Side-chain replacements in a nanobody against a Bradyrhizobium response regulator domain

The target is a response regulatory domain-containing protein from Bradyrhizobium, possibly a single domain of it, and the binder is a nanobody (VHH). All structures and binding outcomes here are computed predictions, and none comes from an experiment.

Target sequence: MRNELLVIEDADVHLSILRKIAAQAGFNTTGVTSVDAAYDVLQNRHFDCVTLDLSLGERSGTEVLDRLALLKFRGPVLIISASEEDALSASVRIGNFLDLNVYPPFAKPIDLTLLRQTLKQIAQGTDRQRLVRAAGW

Starting design: QVQLVESGGGLVQSGDSLRLSCTASGRTFRILLMGWYRQAPGKRRELVADIFTTGITNYADSVKGRFTISRDNTKDTVYLQMNSLKPEDTAVYYCNAHSFSAPGSYWGKGTQVTVSS

Structure prediction before any mutation:
């Protein structure tokens, strides 16, 4: 089994950077550039983690949080934003209100070292859970 | 589009009370979170209080016990009761609302609150 990351980001350059960082942390990455594309892949595939850029053109990142909650997504949600600190804090509180597993957010410019470390810790936790289940413990 | 209109600001003395209100109009469907931010000259804008549709509230430490946020979901209106006002509360107070719709976050034009000693 491989760790699966969904990257929700509308800028190709940011997507390329995130794919590289995620691969270094042990994730296979699926990138989508819109809210509707995110909804489609989430309904059809399993993901262990989601990174969410709040700036998705004319659509809002809060719309994605609502859809994750409707789908009962339980994995880590990593919010990335250039938004003001207060708007970013509100998005975290909304995610928590919706009972999502929202991590401390990443402000742009992204600390790529911290992001890689965070993703690696997530992947290690997922690997341990798979090993426990496979061993029948 | 959603438009937010604040009212209730003004000039008062230390120890006085004010009540702010903010009404959302336009396409107001699914406004999950409404609240108040303030910005004093030369300072960063800071959260004062917000309230979810369910009534769950959050307050800045500096206003706990003095300010009370409430909301009327049938009117898409949020209120901030500000008691025991201090000169440090002097700021422009902005209404904010978050919805599931794009753009998702809306801001009022602000209302001035001035507290003299």
């Amino acid at each position: 089994m491989r760790n699966e990351l969904l990257v929700i980001e509308d800028a190709d350059v940011h997507l390329s950077i995130l794919r590289k960082i995620a691969a270094q942390a042990g994730f296979n990455t699926t990138g989508v550039t819109s809210v509707d594309a995110a909804y489609d892949v989430l309904q059809n595939r399993h993901f262990d983690c989601v990174t969410l850029d709040l700036s998705l053109g004319e659509r809002s990142g809060t719309e994605v949080l609502d859809r994750l909650a409707l789908l009962k997504f339980r994995g880590p949600v990593l919010i990335i934003s250039a938004s003001e600190e207060d708007a970013l804090s509100a998005s975290v509180r909304i995610g928590n209100f919706l009972d999502l597993n929202v991590y401390p957010p990443f402000a742009k410019p992204i600390d790529l070292t911290l992001l890689r470390q965070t993703l690696k810790q997530i992947a290690q936790g997922t690997d341990r859970q798979r090993l426990v289940r496979a061993a029948g413990w | 589009q959603v438009q937010l209109v604040e009212s209730g600001g003004g000039l008062v003395q230390s120890g006085d009370s004010l009540r702010l209100s903010c009404t959302a109009s336009g396409r107001t469907f699914r406004i999950l979170l409404m609240g108040w931010y303030r910005q004093a000259p030369g300072k960063r804008r800071e959260l004062v209080a917000d309230i979810f549709t369910t009534g769950i509230t959050n307050y800045a430490d500096s206003v706990k016990g003095r300010f009370t946020i409430s909301r009327d979901n049938t009117k898409d209106t949020v209120y901030l009761q500000m008691n025991s006002l201090k000169p440090e509360d002097t700021a422009v107070y902005y209404c904010n609302a978050h919805s599931f719709s794009a753009p998702g976050s809306y801001w009022g034009k602000g209302t001035q609150v001035t507290v003299s000693s």

Residues are numbered sequentially along each chain, without an antibody numbering scheme. The starting binder lies across a largely helical face of the target. Its L32, L33, F52, T54, I56 and H98 gather around the target's hydrophobic I94 and F97, while D50 forms a salt bridge with target R93. In CDR3, F100 rests against target D66 and L98, and A102 against target R59. From the framework, Y37 meets target D86 and R45 pairs with target E84. Each round alters the best design so far, called the template.

Round 1. The H98Y, F100N, S101L variant's predicted affinity decreases sharply, and the template stands. In the template, H98 lies against target A90 and I94, F100 covers target D66 and L98, and S101 has no steady partner. The variant cannot be placed reliably. Crowding by tyrosine or the loss of phenylalanine's nonpolar surface could be responsible.

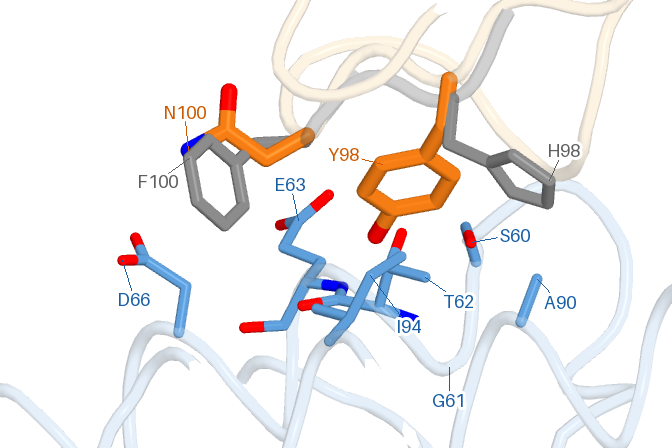
H98Y and F100N overlaid on the template's pose near target E63, D66, A90 and I94, with old side chains gray, new ones orange and target residues blue. Each close-up shows one of several predicted models, with close polar atoms joined by dashes; the text follows the consensus of the predictions, so the two can differ.

Round 2. For S101H, predicted binding is essentially flat, and the replacement is not kept. Serine makes no steady contact, and histidine only grazes target E63, apparently too lightly to matter.

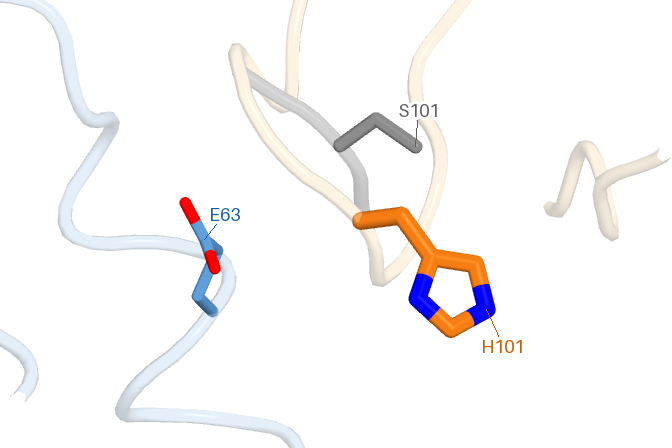
S101H beside target E63.

Round 3. Modelled binding by the T54N, F100L, A102P variant surpasses that of the template, which it replaces. N54 keeps threonine's contact with target F97, and L100 still meets target D66 and L98, so an aromatic ring seems unnecessary there. P102 loses alanine's contact with target R59. The pose shifts, bringing binder L32 against target L98 and parting binder Y37 from target D86. The new fit may explain the gain, but no single replacement can be credited.

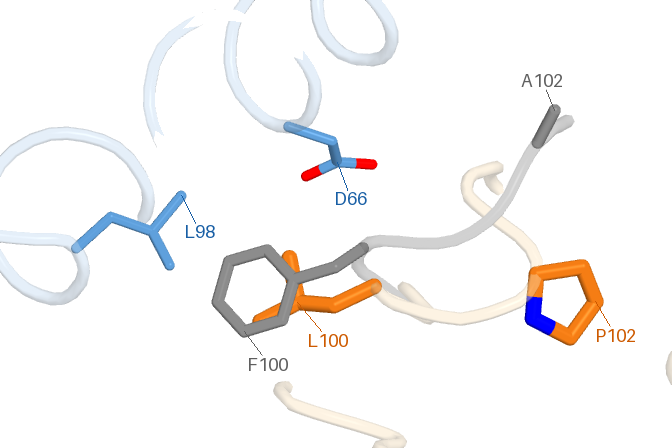
F100L and A102P with target D66 and L98, the old binder overlaid on the new pose.

Round 4. With L32V, N54G and S99P, the binder is expected to bind much less strongly, so the template is retained. Its L32 lies against target F97 and L98, N54 meets target F97, and S99 skims target D66. No dependable pose emerges for the variant. Glycine removes a contacting side chain and proline constrains the CDR3 backbone, either of which might disturb the fit.

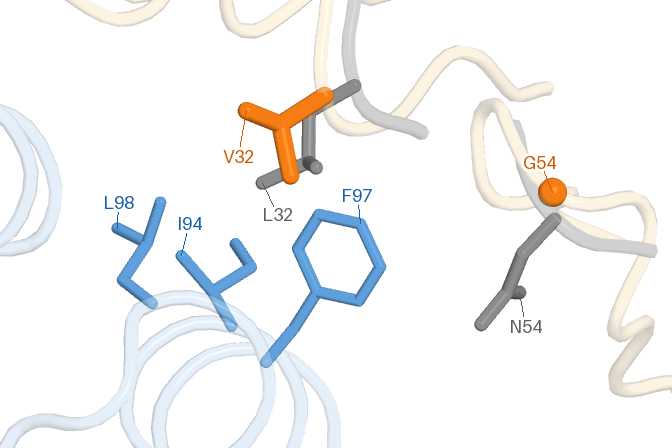
L32V and N54G near target I94, F97 and L98.

Round 5. The binder is altered by F52L, N58I and S99N. Its predicted grip is greatly loosened, and the variant is dropped. In the template, F52 spans target R93, I94 and F97, N58 also leans on target R93, and S99 brushes target D66. The variant's position is uncertain. Leucine may be too small to cover what the phenyl ring does, though the other replacements could contribute.

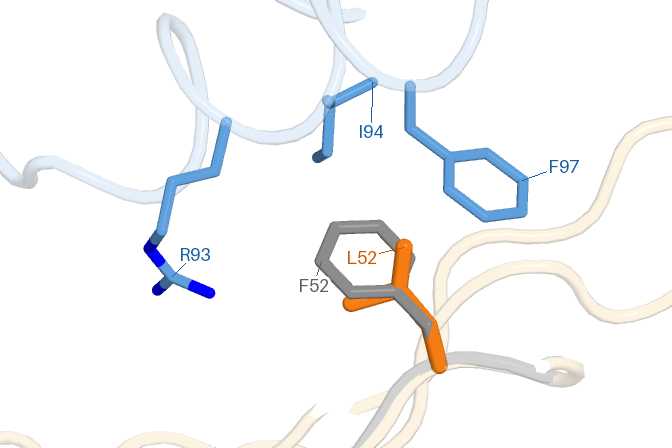
F52L overlaid on the template's pose, with target R93, I94 and F97.

Round 6. The L33W, F52W, N54M variant's affinity is estimated to be far lower than that of the template, which stays. The original side chains sit close together, L33 on target I94, N54 on target F97, and F52 on both. All are enlarged, and no convincing complex results, plausibly because this patch has little spare room.

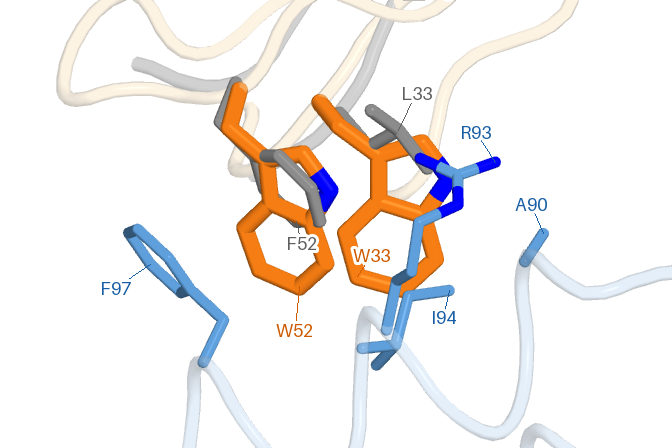
F52W and L33W overlaid on the template's pose, with target A90, R93, I94 and F97.

Round 7. The L32S, P103H, G104P variant's computed affinity falls steeply, and it is set aside. Template L32 covers target F97 and L98, whereas P103 and G104 only skirt the acidic surface around target D66. The variant has no well-defined placement. Serine is a poor match for hydrophobic partners, and exchanging glycine for proline may also reshape CDR3.

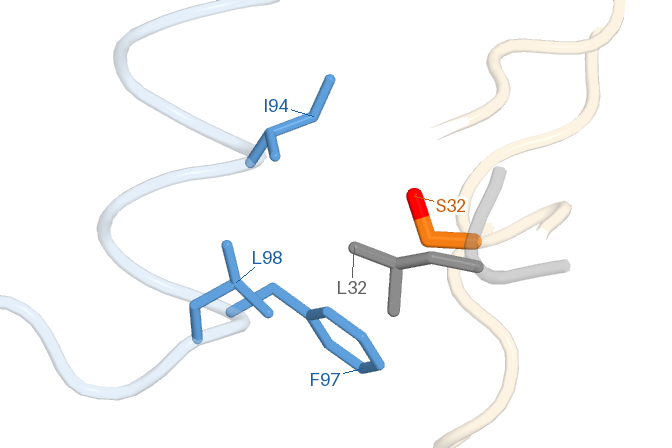
L32S near target I94, F97 and L98.

Round 8. For D50Y, N58Y and S99M, predicted binding is far down, leaving the template unchanged. Both D50 and N58 engage target R93 in the template, while S99 lightly touches target D66. The variant cannot be positioned with any certainty. Tyrosine cannot reproduce the salt bridge of D50, and the added rings may crowd the arginine.

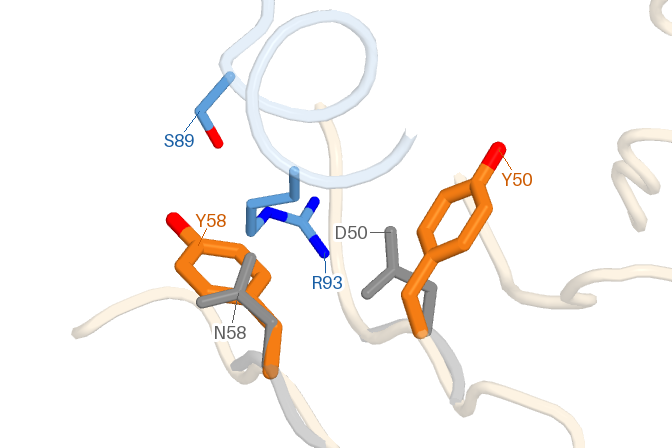
N58Y and D50Y overlaid on the template's pose, with target S89 and R93.

Round 9. Modelled binding by the L32I, L33S, F52Y variant trails the template's by a wide margin, and it is discarded. The original residues together cover target R93, I94, F97 and L98, and the variant finds no reliable pose. Serine withdraws nonpolar surface from target I94 and tyrosine adds a hydroxyl nearby, so the binder's face may become too polar.

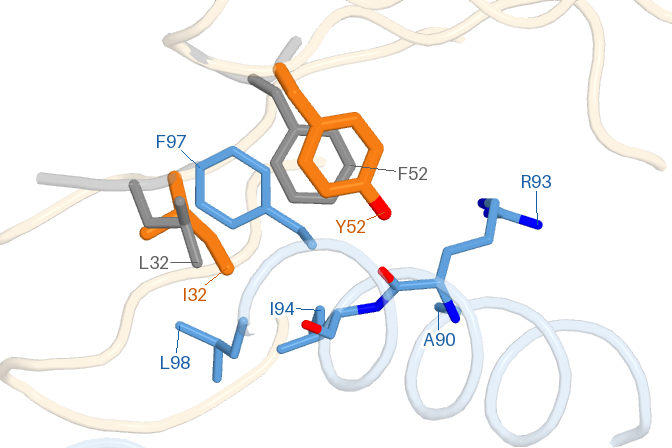
F52Y and L32I with target R93, I94, F97 and L98.

Round 10. Given F29D, L32V and S101G, the binder is expected to bind more strongly, and this variant becomes the template. Position 29 has no steady contact before or after. V32 keeps target F97 but gives up target L98. G101 gains a backbone hydrogen bond to target D66, perhaps because glycine permits conformations that serine disfavors, although its share of the gain is not isolated. Valine at 32 is evidently tolerated here, which casts suspicion on the other replacements of round 4.

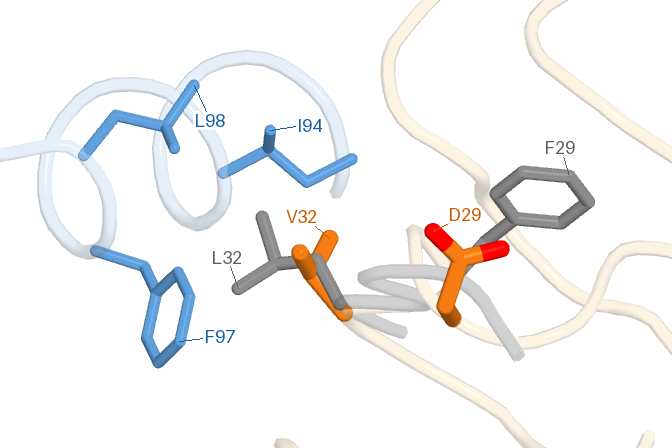
L32V and F29D, with target I94, F97 and L98.

Round 11. The binder receives R30E, F52Y and P103L. Its modelled grip is severely weakened, and the template holds. There, R30 forms a salt bridge with target D66, F52 covers target R93, I94 and F97, and P103 grazes target E63. The variant's placement is unresolved. Glutamate would set like charges against each other at target D66, while tyrosine at 52 again accompanies a large loss without being tested alone.

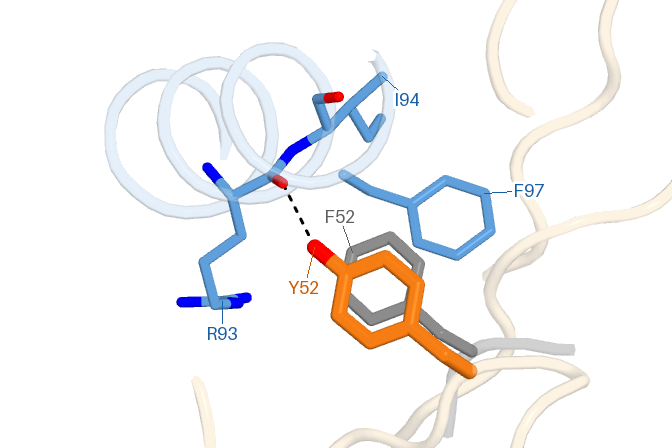
F52Y with target R93, I94 and F97.

Round 12. The P103R variant's affinity is estimated to be higher than the template's, and it is carried forward. Proline skims target E63, and arginine merely brushes target S60, so the benefit appears indirect. Binder P102 now rests against target R59 and makes a backbone-to-backbone hydrogen bond with target S60, and V32 reaches target I94, while G101 loses its bond to target D66. Removing proline may let the loop settle differently, and positive charge may suit this acidic neighborhood.

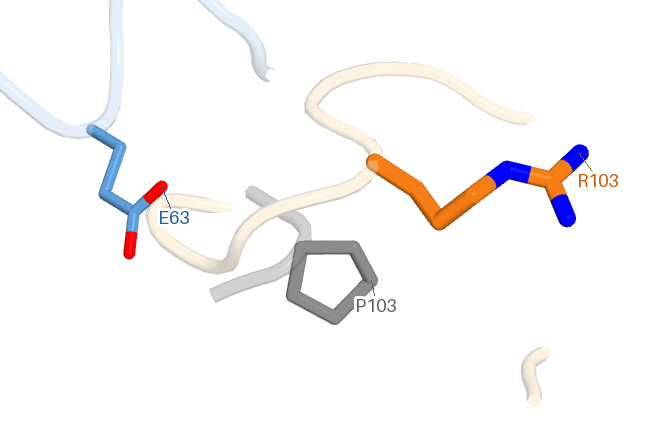
P103R with target E63.

Round 13. The T53F variant's predicted affinity decreases, and threonine is retained. T53 lightly touches target F97, whereas phenylalanine finds no steady partner. So small a contact change hardly explains the loss, though the bulky ring may unsettle CDR2.

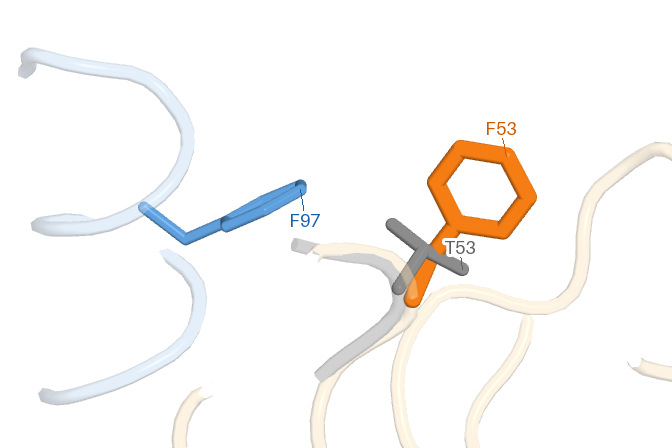
T53F near target F97.

Round 14. For N54R, S99P and G101T, computed binding is down heavily, and none is adopted. Template N54 lies against target F97, S99 brushes target T62, and G101 skims target S60 and E63. No trustworthy pose is obtained. Proline and branched threonine could restrict CDR3, and arginine may be too long for the place beside target F97.

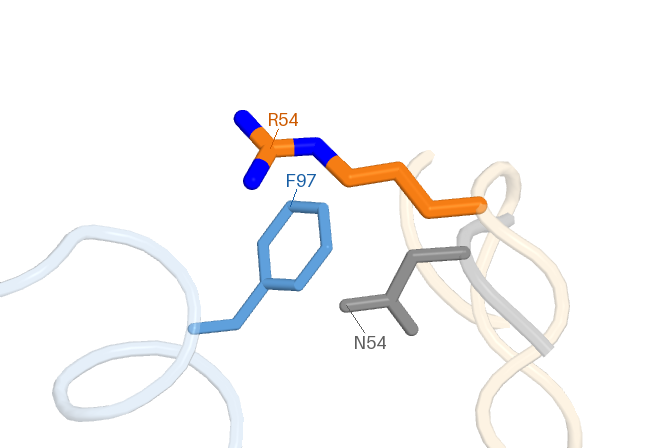
N54R beside target F97.

Round 15. Predicted binding by the L33V, N58A, R103D variant falls far short of the template's, so it is not kept. V33 still meets target I94, but A58 retains only a trace of asparagine's contact with target R93, and D103 loses arginine's light touch on target S60. The contacts gained in round 12 also disappear, those of P102 with target R59 and S60 and that of V32 with target I94. Aspartate may be repelled by the acidic surface, though the shorter side chains could share the blame.

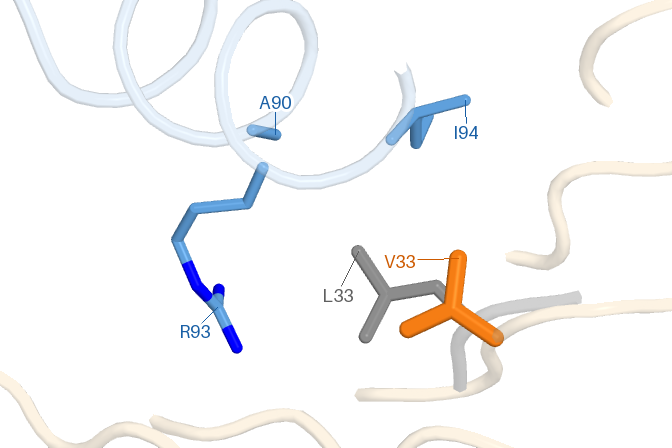
L33V with target A90, R93 and I94.

Round 16. With D50N, N54E and L100T, the binder is expected to bind far less strongly, and the template remains. Its D50 pairs with target R93, N54 meets target F97, and L100 covers target D66 and L98. The variant cannot be located reliably on the target. Asparagine removes the salt bridge's negative charge, glutamate brings charge to an aromatic contact, and threonine offers less nonpolar surface, so each is a plausible cause.

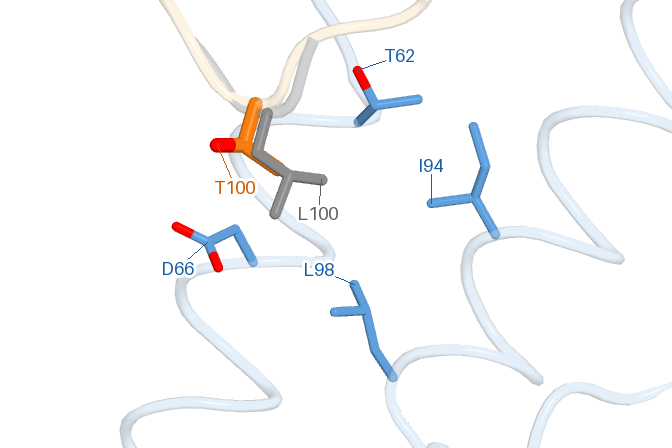
L100T overlaid on the template's pose, with target T62, D66, I94 and L98.

The best design overall is that of round 12, which carries F29D, L32V, T54N, F100L, S101G, A102P and P103R. Its predicted binding is far better than the starting design's, and its interface is modelled with confidence.

Final design: QVQLVESGGGLVQSGDSLRLSCTASGRTDRIVLMGWYRQAPGKRRELVADIFTNGITNYADSVKGRFTISRDNTKDTVYLQMNSLKPEDTAVYYCNAHSLGPRGSYWGKGTQVTVSS

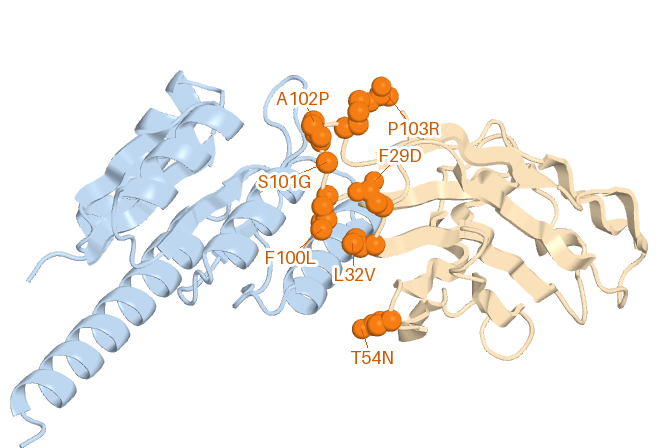
The final complex, with the target pale blue, the binder pale orange and side chains that differ from the start as orange spheres.

The predictions favor a binder that covers the target's I94, F97 and L98 with moderately sized nonpolar side chains: valine at 32, leucine at 33 and 100, and phenylalanine at 52. Histidine at 98 adjoins target I94, and a small, neutral residue at 54 meets target F97. Around this core, they favor complementary charges, with binder D50 against target R93, supported by N58, and binder R30 against target D66. Framework L47 adds contact and a backbone hydrogen bond to target D86. In CDR3, the favored arrangement is G101, P102 and R103, which sets P102 against target R59, S60 and E63.

The predictions disfavor phenylalanine at 53. They also argue against replacing F52 or D50, putting serine at 32 or 33, small polar residues at 100 or proline at 99, and introducing acidic residues at 30 or 103. These latter cautions are less certain, because each replacement is tested only alongside others.